# Designing a minibinder against L-rhamnose mutarotase

The surface this binder covers on L-rhamnose mutarotase is a helical stretch of the enzyme and the loops beside it. The helical part displays a proline, a valine and several alanines among polar residues, while the loops mix arginines and aspartates with nonpolar side chains.

The target sequence is: MRVALHTKVRADRVAEYEAAHREVPAELTAAIRAAGASSWTIWRSGTDLFHVLECEDYARLLAELEQLPVNVAWQARMAESLDVVHDYSGAGADAGLPLVWELP

The starting design is a helical minibinder of 75 residues: SKREEAIKRAKARIKIALKIARLYRELIEEYGEEEAGEKYKELREGLYKRIMEDVEEYNLNESDYKEALEKIFNQ

The two are predicted to dock like this:
Amino acid sequence: MRVALHTKVRADRVAEYEAAHREVPAELTAAIRAAGASSWTIWRSGTDLFHVLECEDYARLLAELEQLPVNVAWQARMAESLDVVHDYSGAGADAGLPLVWELP
Amino acid sequence: SKREEAIKRAKARIKIALKIARLYRELIEEYGEEEAGEKYKELREGLYKRIMEDVEEYNLNESDYKEALEKIFNQ
């Protein structure tokens, strides 16, 4: 399934956000793939961040990552830079952007 | 509204603080207090700062967030 997300980075933390994503821990990326994600891309426009990810089951992906130590540390680091954080709870599983149209 | 978004953001940071507190106990058992303590302190201070900025900027109820954080971090 494909999921689209919108998050926001603080205007004064864009450089730190981008620098952090150049050095994502290998343990975290391995855990994301093991939880059923095949791809995850983030695009930035100003302070707006647009995520597109492909996964088997987004609610399961969130549940598997939510309490994982490497992901908890990453969430805390991201929360310092973000104005709109990613919600790993059950409510977060429903927070994806609605699909408007897809090329047949 | 911006205030409602700040409330959601602050509550999300409280949830992250709870997870960090649980992680800290696990890290002490595995790596010892010295190494785990420095990383935990850095993460805790960052979250506290961002929560209090929203409390001040958007006139949130300070006691709701400050008391919760004190209970979480003063185990």

All structures and outcomes here are computed, with no measured affinities behind them. Each design is compared with the parent, meaning the best design so far, and edits always refer to the binder.

1. True or false: the design with A12K, I16V and I20L binds less tightly than the parent? Prediction: false; binding is roughly equal. All three edits sit in helix 1, adding a positive charge and reshaping two nonpolar side chains. Neither this design nor the starting one can be placed reliably on the target, so there are no contacts to compare. The starting design remains the parent.

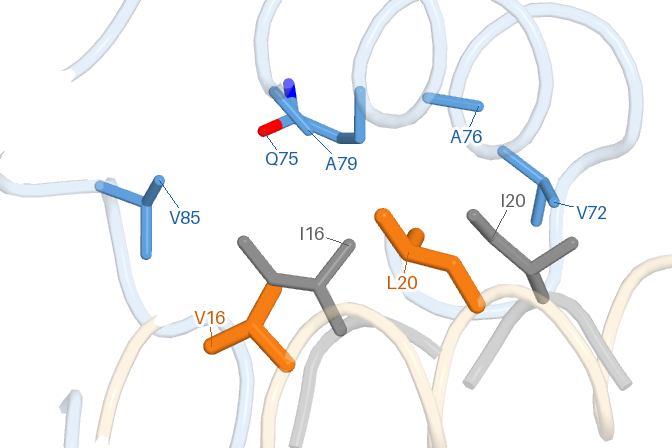
I20L and I16V are shown with the old binder laid onto the new pose, old side chains in gray, new ones in orange, and target V72, Q75, A76, A79 and V85 in blue. The close-ups each come from a single predicted structure, whose polar contacts are dashed; the text goes by what most predictions agree on, which may be fewer bonds.

2. What is the impact of R9K, K19R and R50L on binding strength? Prediction: it decreases. The first two exchange one positive side chain for another in helix 1, and the third replaces a charge in helix 2 with a nonpolar leucine. The binder's position is uncertain both before and after, so contacts cannot explain the decline or single out an edit. All three are dropped.

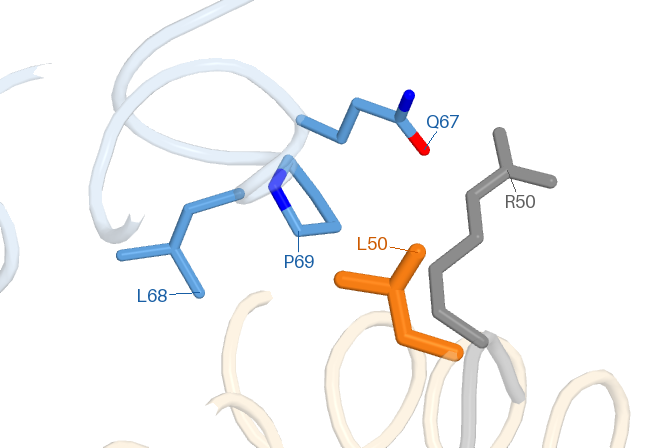
R50L is shown near target Q67, L68 and P69, with the old binder laid onto the new pose.

3. Does A68K improve binding, or is it a liability? Prediction: it improves binding. The binder now takes up a defined position on the target, yet the new lysine in helix 3 makes no consistent contact there. Any benefit is presumably indirect, perhaps through the binder's charge or the arrangement of its helices. A68K is carried forward.

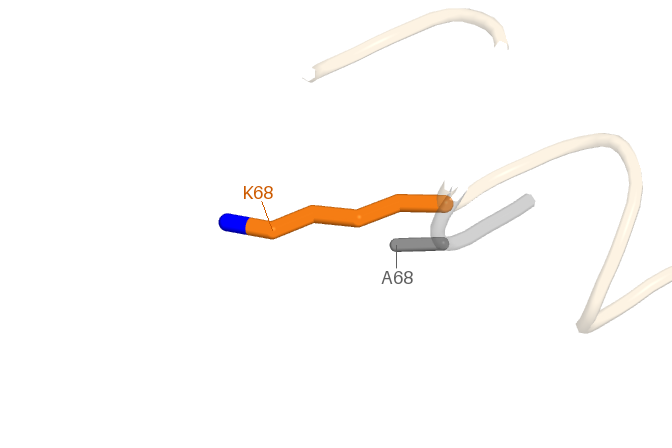
A68K is shown with no target residue close enough to be drawn.

4. True or false: L23V makes the binder hold the target less tightly? Prediction: false; it binds more tightly. Leucine and valine at this helix 1 position both rest against target P69 and V72. The gains appear elsewhere: binder K19 hydrogen-bonds to target Q75, binder I20 meets target V72, and binder L43 meets target A73. The shorter side chain may let its neighbours settle closer while preserving its own nonpolar contact. L23V joins the parent.

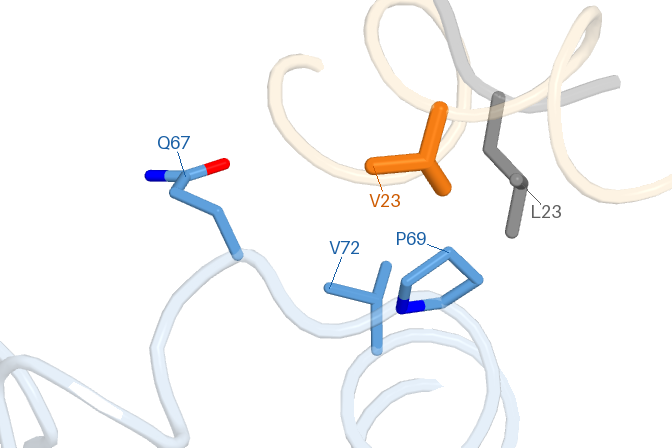
L23V is shown with target Q67, P69 and V72.

5. How does A12G affect binding strength? Prediction: it falls sharply. The alanine in helix 1 only grazes target V85, but with glycine the binder has no dependable placement. So small a contact hardly explains the loss. Glycine makes a backbone more flexible, so a less stable helix is a plausible cause. The parent is unchanged.

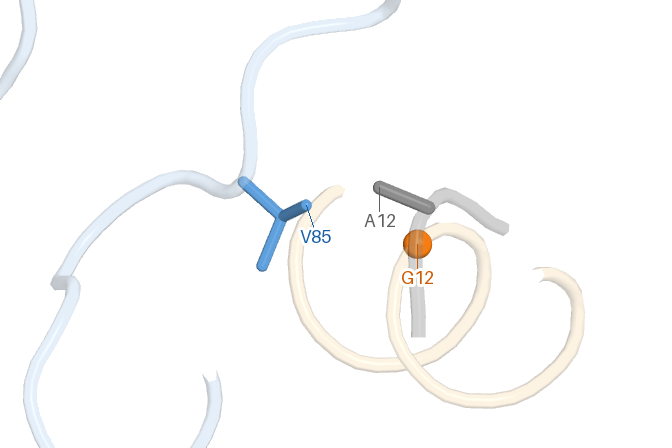
A12G is shown beside target V85.

6. Do I16Y, V23F and L27W together help binding or hurt it? Prediction: neither; the set is about neutral. All three put aromatic rings on helix 1. Binder Y16 keeps the isoleucine's contact with target A76 and adds Q75 and A79, while binder F23 adds target Q67 to P69 and V72. Where binder L27 has no lasting contact, W27 lies against target P69, V72 and A73 and hydrogen-bonds to the P69 backbone. Binder A12 also closes on target V85, and binder K15 forms a salt bridge with target D87. However, binder K19 loses its contacts with target E66, V72 and Q75, which may offset the gains. The edits are not kept.

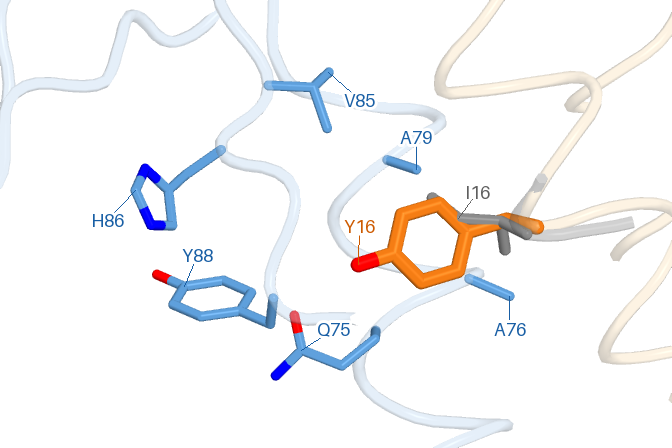
I16Y is shown with target Q75, A76, A79, V85, H86 and Y88.

7. True or false: the V23K design binds less tightly than the parent? Prediction: true, and by a wide margin. Valine covers target P69 and V72, whereas the lysine design finds no reliable pose. A long, charged side chain probably pays too much for leaving water to sit on this nonpolar patch. Valine stays.

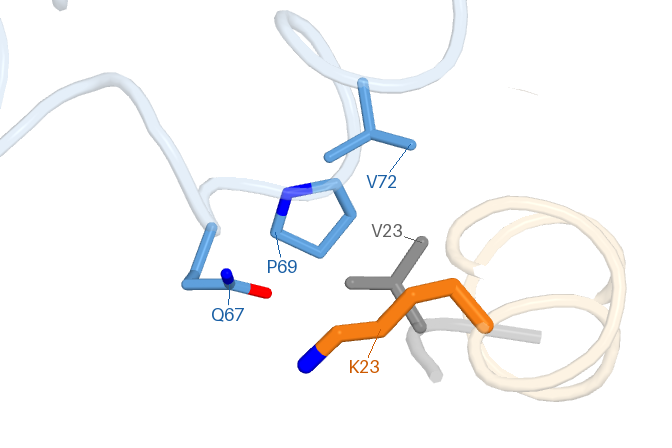
V23K is shown with target Q67, P69 and V72.

8. What do R22A, E30L and L43E do to binding strength? Prediction: it decreases greatly. In the parent's helix 1, R22 hydrogen-bonds to target Q67 and E30 has no regular partner on the target. In helix 2, binder L43 lies against target A73, A76 and R77. After the edits, the binder's placement becomes uncertain. Losing the hydrogen bond and pressing a carboxylate against alanines are both plausible costs, but their effects cannot be separated. The set is discarded.

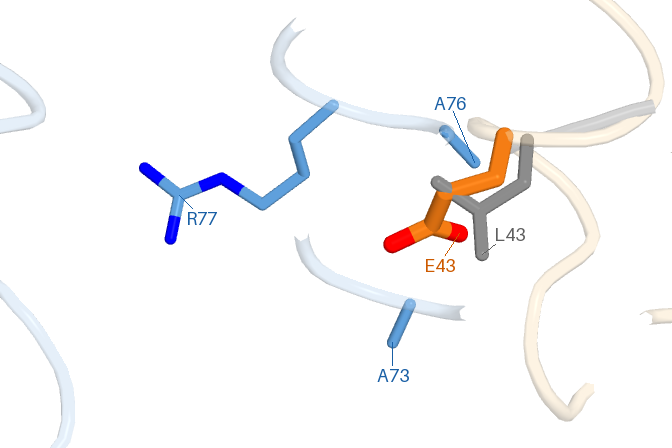
L43E is shown with target A73, A76 and R77.

9. Is V23I an improvement or a liability? Prediction: neither; binding is about the same. Isoleucine touches target P69 and V72 just as valine does. Both branch next to the backbone, unlike the original leucine, which suggests that shape matters here more than size alone. The parent keeps valine.

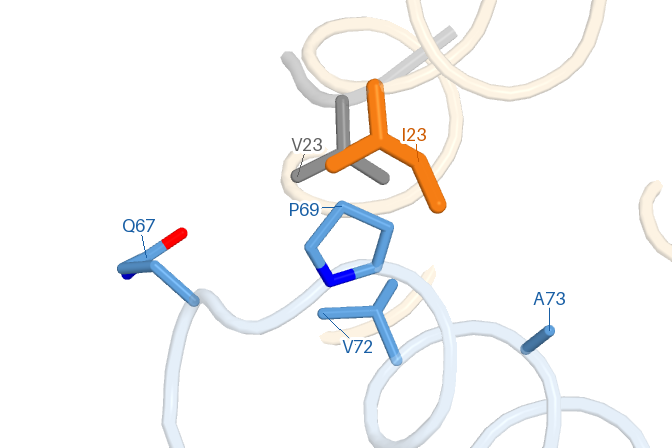
V23I is shown with target Q67, P69, V72 and A73.

10. True or false: R9Y weakens binding? Prediction: true, the design binds less tightly. The arginine in helix 1 lies against target D83, while the tyrosine meets target V84 instead. Binder R50 also shifts, leaving target R10 for a salt bridge with target D83 and a hydrogen bond to the backbone of target L82. These new bonds apparently do not make up for removing a positive side chain from beside the aspartate. R9 is retained.

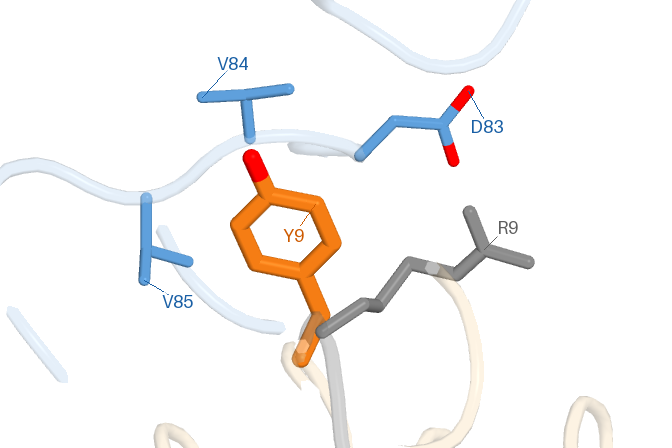
R9Y is shown with target D83, V84 and V85.

11. What is the effect of L47W on binding strength? Prediction: it drops steeply. The leucine in helix 2 only brushes target A76 and A79, and with tryptophan the complex has no well-defined arrangement. A light contact need not mean spare room: the large ring may hold the proteins apart or disturb the binder's own packing. The edit is dropped.

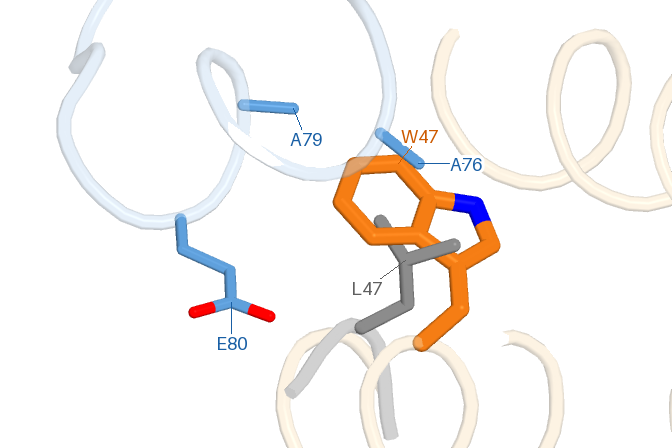
L47W is shown with target A76, A79 and E80.

12. Does E53I improve binding, or is it a liability? Prediction: it is a liability. The glutamate in helix 2 forms a salt bridge with target R10, which the uncharged isoleucine scarcely reaches. Binder L27 gains a contact with target P69, but the lost charge pair likely matters more. E53 stays.

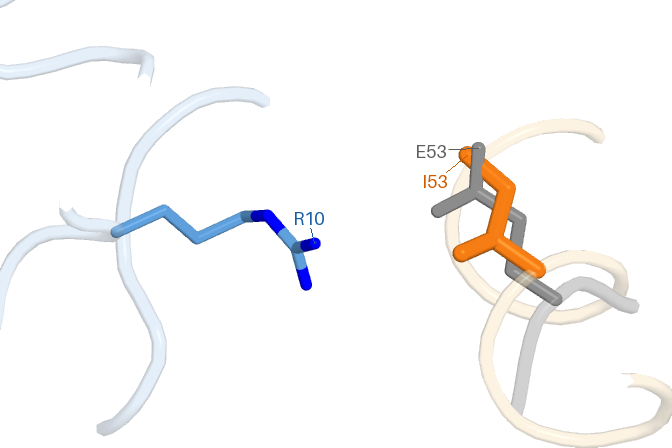
E53I is shown beside target R10.

13. True or false: the I20V design binds less tightly than the parent? Prediction: false; it binds more tightly. Both side chains sit on target V72 from helix 1. With the smaller one, binder L27 reaches target P69, while binder V23 loses touch with target V72. Trimming one carbon may let the helix seat better, though this exchange of contacts does not clearly explain the gain. I20V is carried forward.

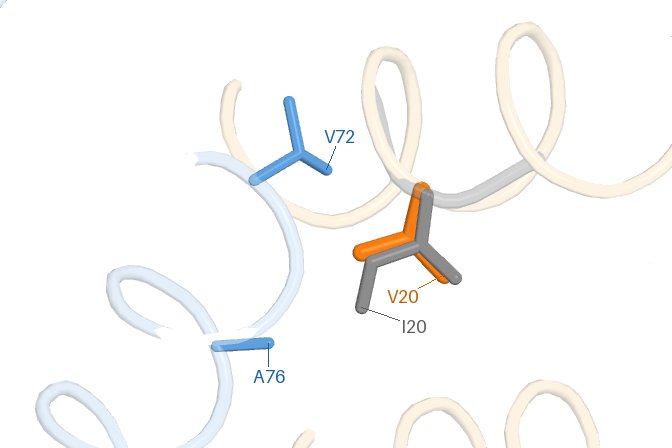
I20V is shown with target V72 and A76.

14. How do Y24E, E29K and E35K change binding strength? Prediction: it increases. Binder Y24 in helix 1 skims target P69 and A73, and the glutamate has no persistent contact. Positions 29 in helix 1 and 35 in helix 2 have none before or after. Elsewhere, binder V23 regains target V72, binder L27 leaves target P69, and binder Y40 meets target A73 and hydrogen-bonds to the backbone of target P69. Removing the ring or redistributing charge may adjust the fit, but no single edit can be credited. All three enter the parent.

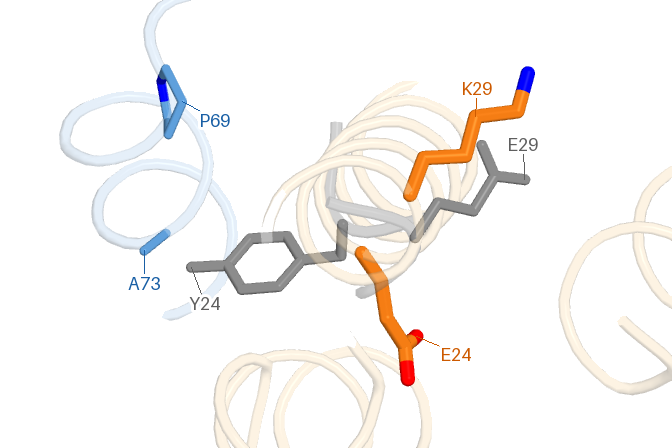
Y24E and E29K are shown with target P69 and A73.

15. Does A12G help or hurt binding in the current parent? Prediction: neither; it is about neutral. Glycine, like alanine, only grazes target V85. Binder R9 gains a contact with target V84, and binder R13 reaches target A79 and hydrogen-bonds to the backbone of target D83. In exchange, binder Y40 loses target P69 and A73, and binder L47 loses target A76. The contrast with design 5 suggests that the cost of glycine depends on the surrounding sequence. The parent is unchanged.

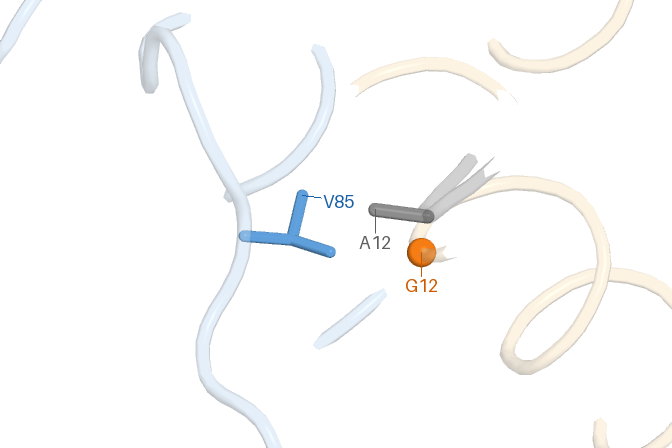
A12G is shown with target V85.

16. True or false: combining A12G with S63E and E67K loosens binding? Prediction: false; the design binds more tightly. Position 12 still only skims target V85, and the two helix 3 positions make no stable target contact before or after. Binder K8 and R9 gain contacts with target V84, and binder R13 with target A79, while binder Y40 and L47 lose the same contacts as in design 15. Since A12G alone is neutral, the helix 3 pair appears to tip the balance. Glutamate and lysine four residues apart could steady that helix with a salt bridge. All three edits are kept.

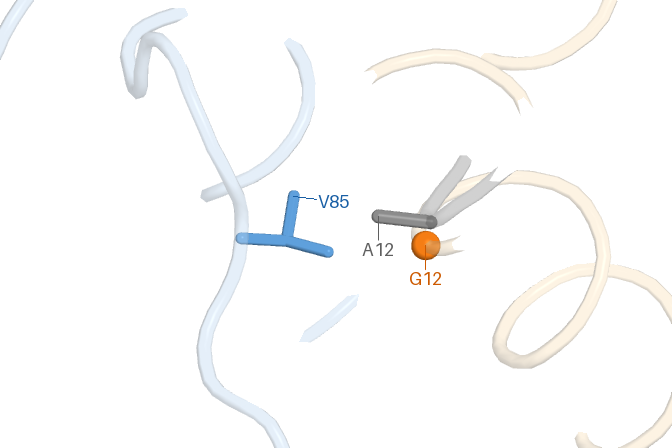
A12G is shown next to target V85.

17. What is the impact of V23Q on binding strength? Prediction: it decreases sharply. Valine sits against target P69 and V72, and with glutamine the binder can no longer be placed with confidence. Glutamine is uncharged yet fares as badly as lysine, suggesting that this patch disfavors polar side chains generally. The edit is not kept.

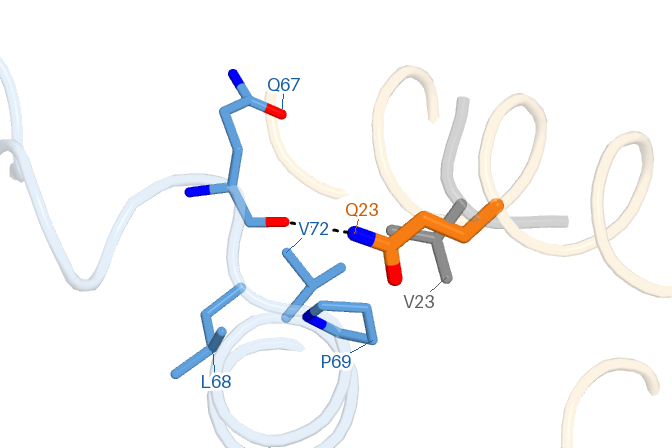
V23Q is shown with target Q67, L68, P69 and V72.

The best design overall is design 16, which carries A12G, I20V, L23V, Y24E, E29K, E35K, S63E, E67K and A68K. It is predicted to bind far better than the starting design, and its interface is modelled with confidence.

Its sequence is: SKREEAIKRAKGRIKIALKVARVERELIKEYGEEKAGEKYKELREGLYKRIMEDVEEYNLNEEDYKKKLEKIFNQ

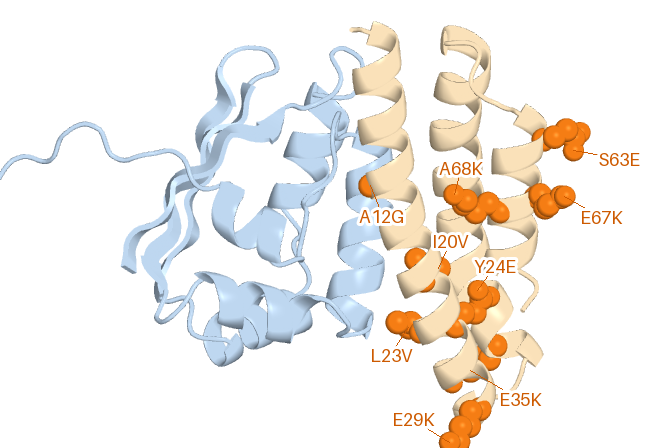
The whole final complex is shown with the target in pale blue, the binder in pale orange, and side chains that differ from the start as orange spheres.

So what does this target want from a binder? The predictions favor a compact nonpolar centre. Binder V20 and V23 cover target V72, with V23 also on target P69. Binder I16 lies on target Q75, A76 and V85, and binder L43 on target A73 and A76. Valine is preferred to isoleucine at position 20 and to leucine at position 23, where isoleucine does about as well.

Around that centre, the modelled interface relies on charged and polar partners. Binder R9 and E53 form salt bridges with target D83 and R10 respectively, and the single replacement tried at each lowers predicted binding. Binder K19 pairs with target E66 and hydrogen-bonds to target Q75, binder R22 hydrogen-bonds to target Q67, and binder R13 bonds to the target backbone at A79, L82 and D83. Binder R50 pairs with target E80, although it and binder K49 sit close to target arginines of like charge. None of these latter positions is tested alone.

The predictions argue against polar side chains at binder position 23, tryptophan at 47 and, less certainly, a negative charge at 43. The three added aromatics at 16, 23 and 27 bring no net gain together, and glycine at 12 is tolerated only in the later sequence. They favor keeping the central side chains modest in size, preserving the salt bridges at the rim, and exploring charged residues away from the interface, especially on helix 3.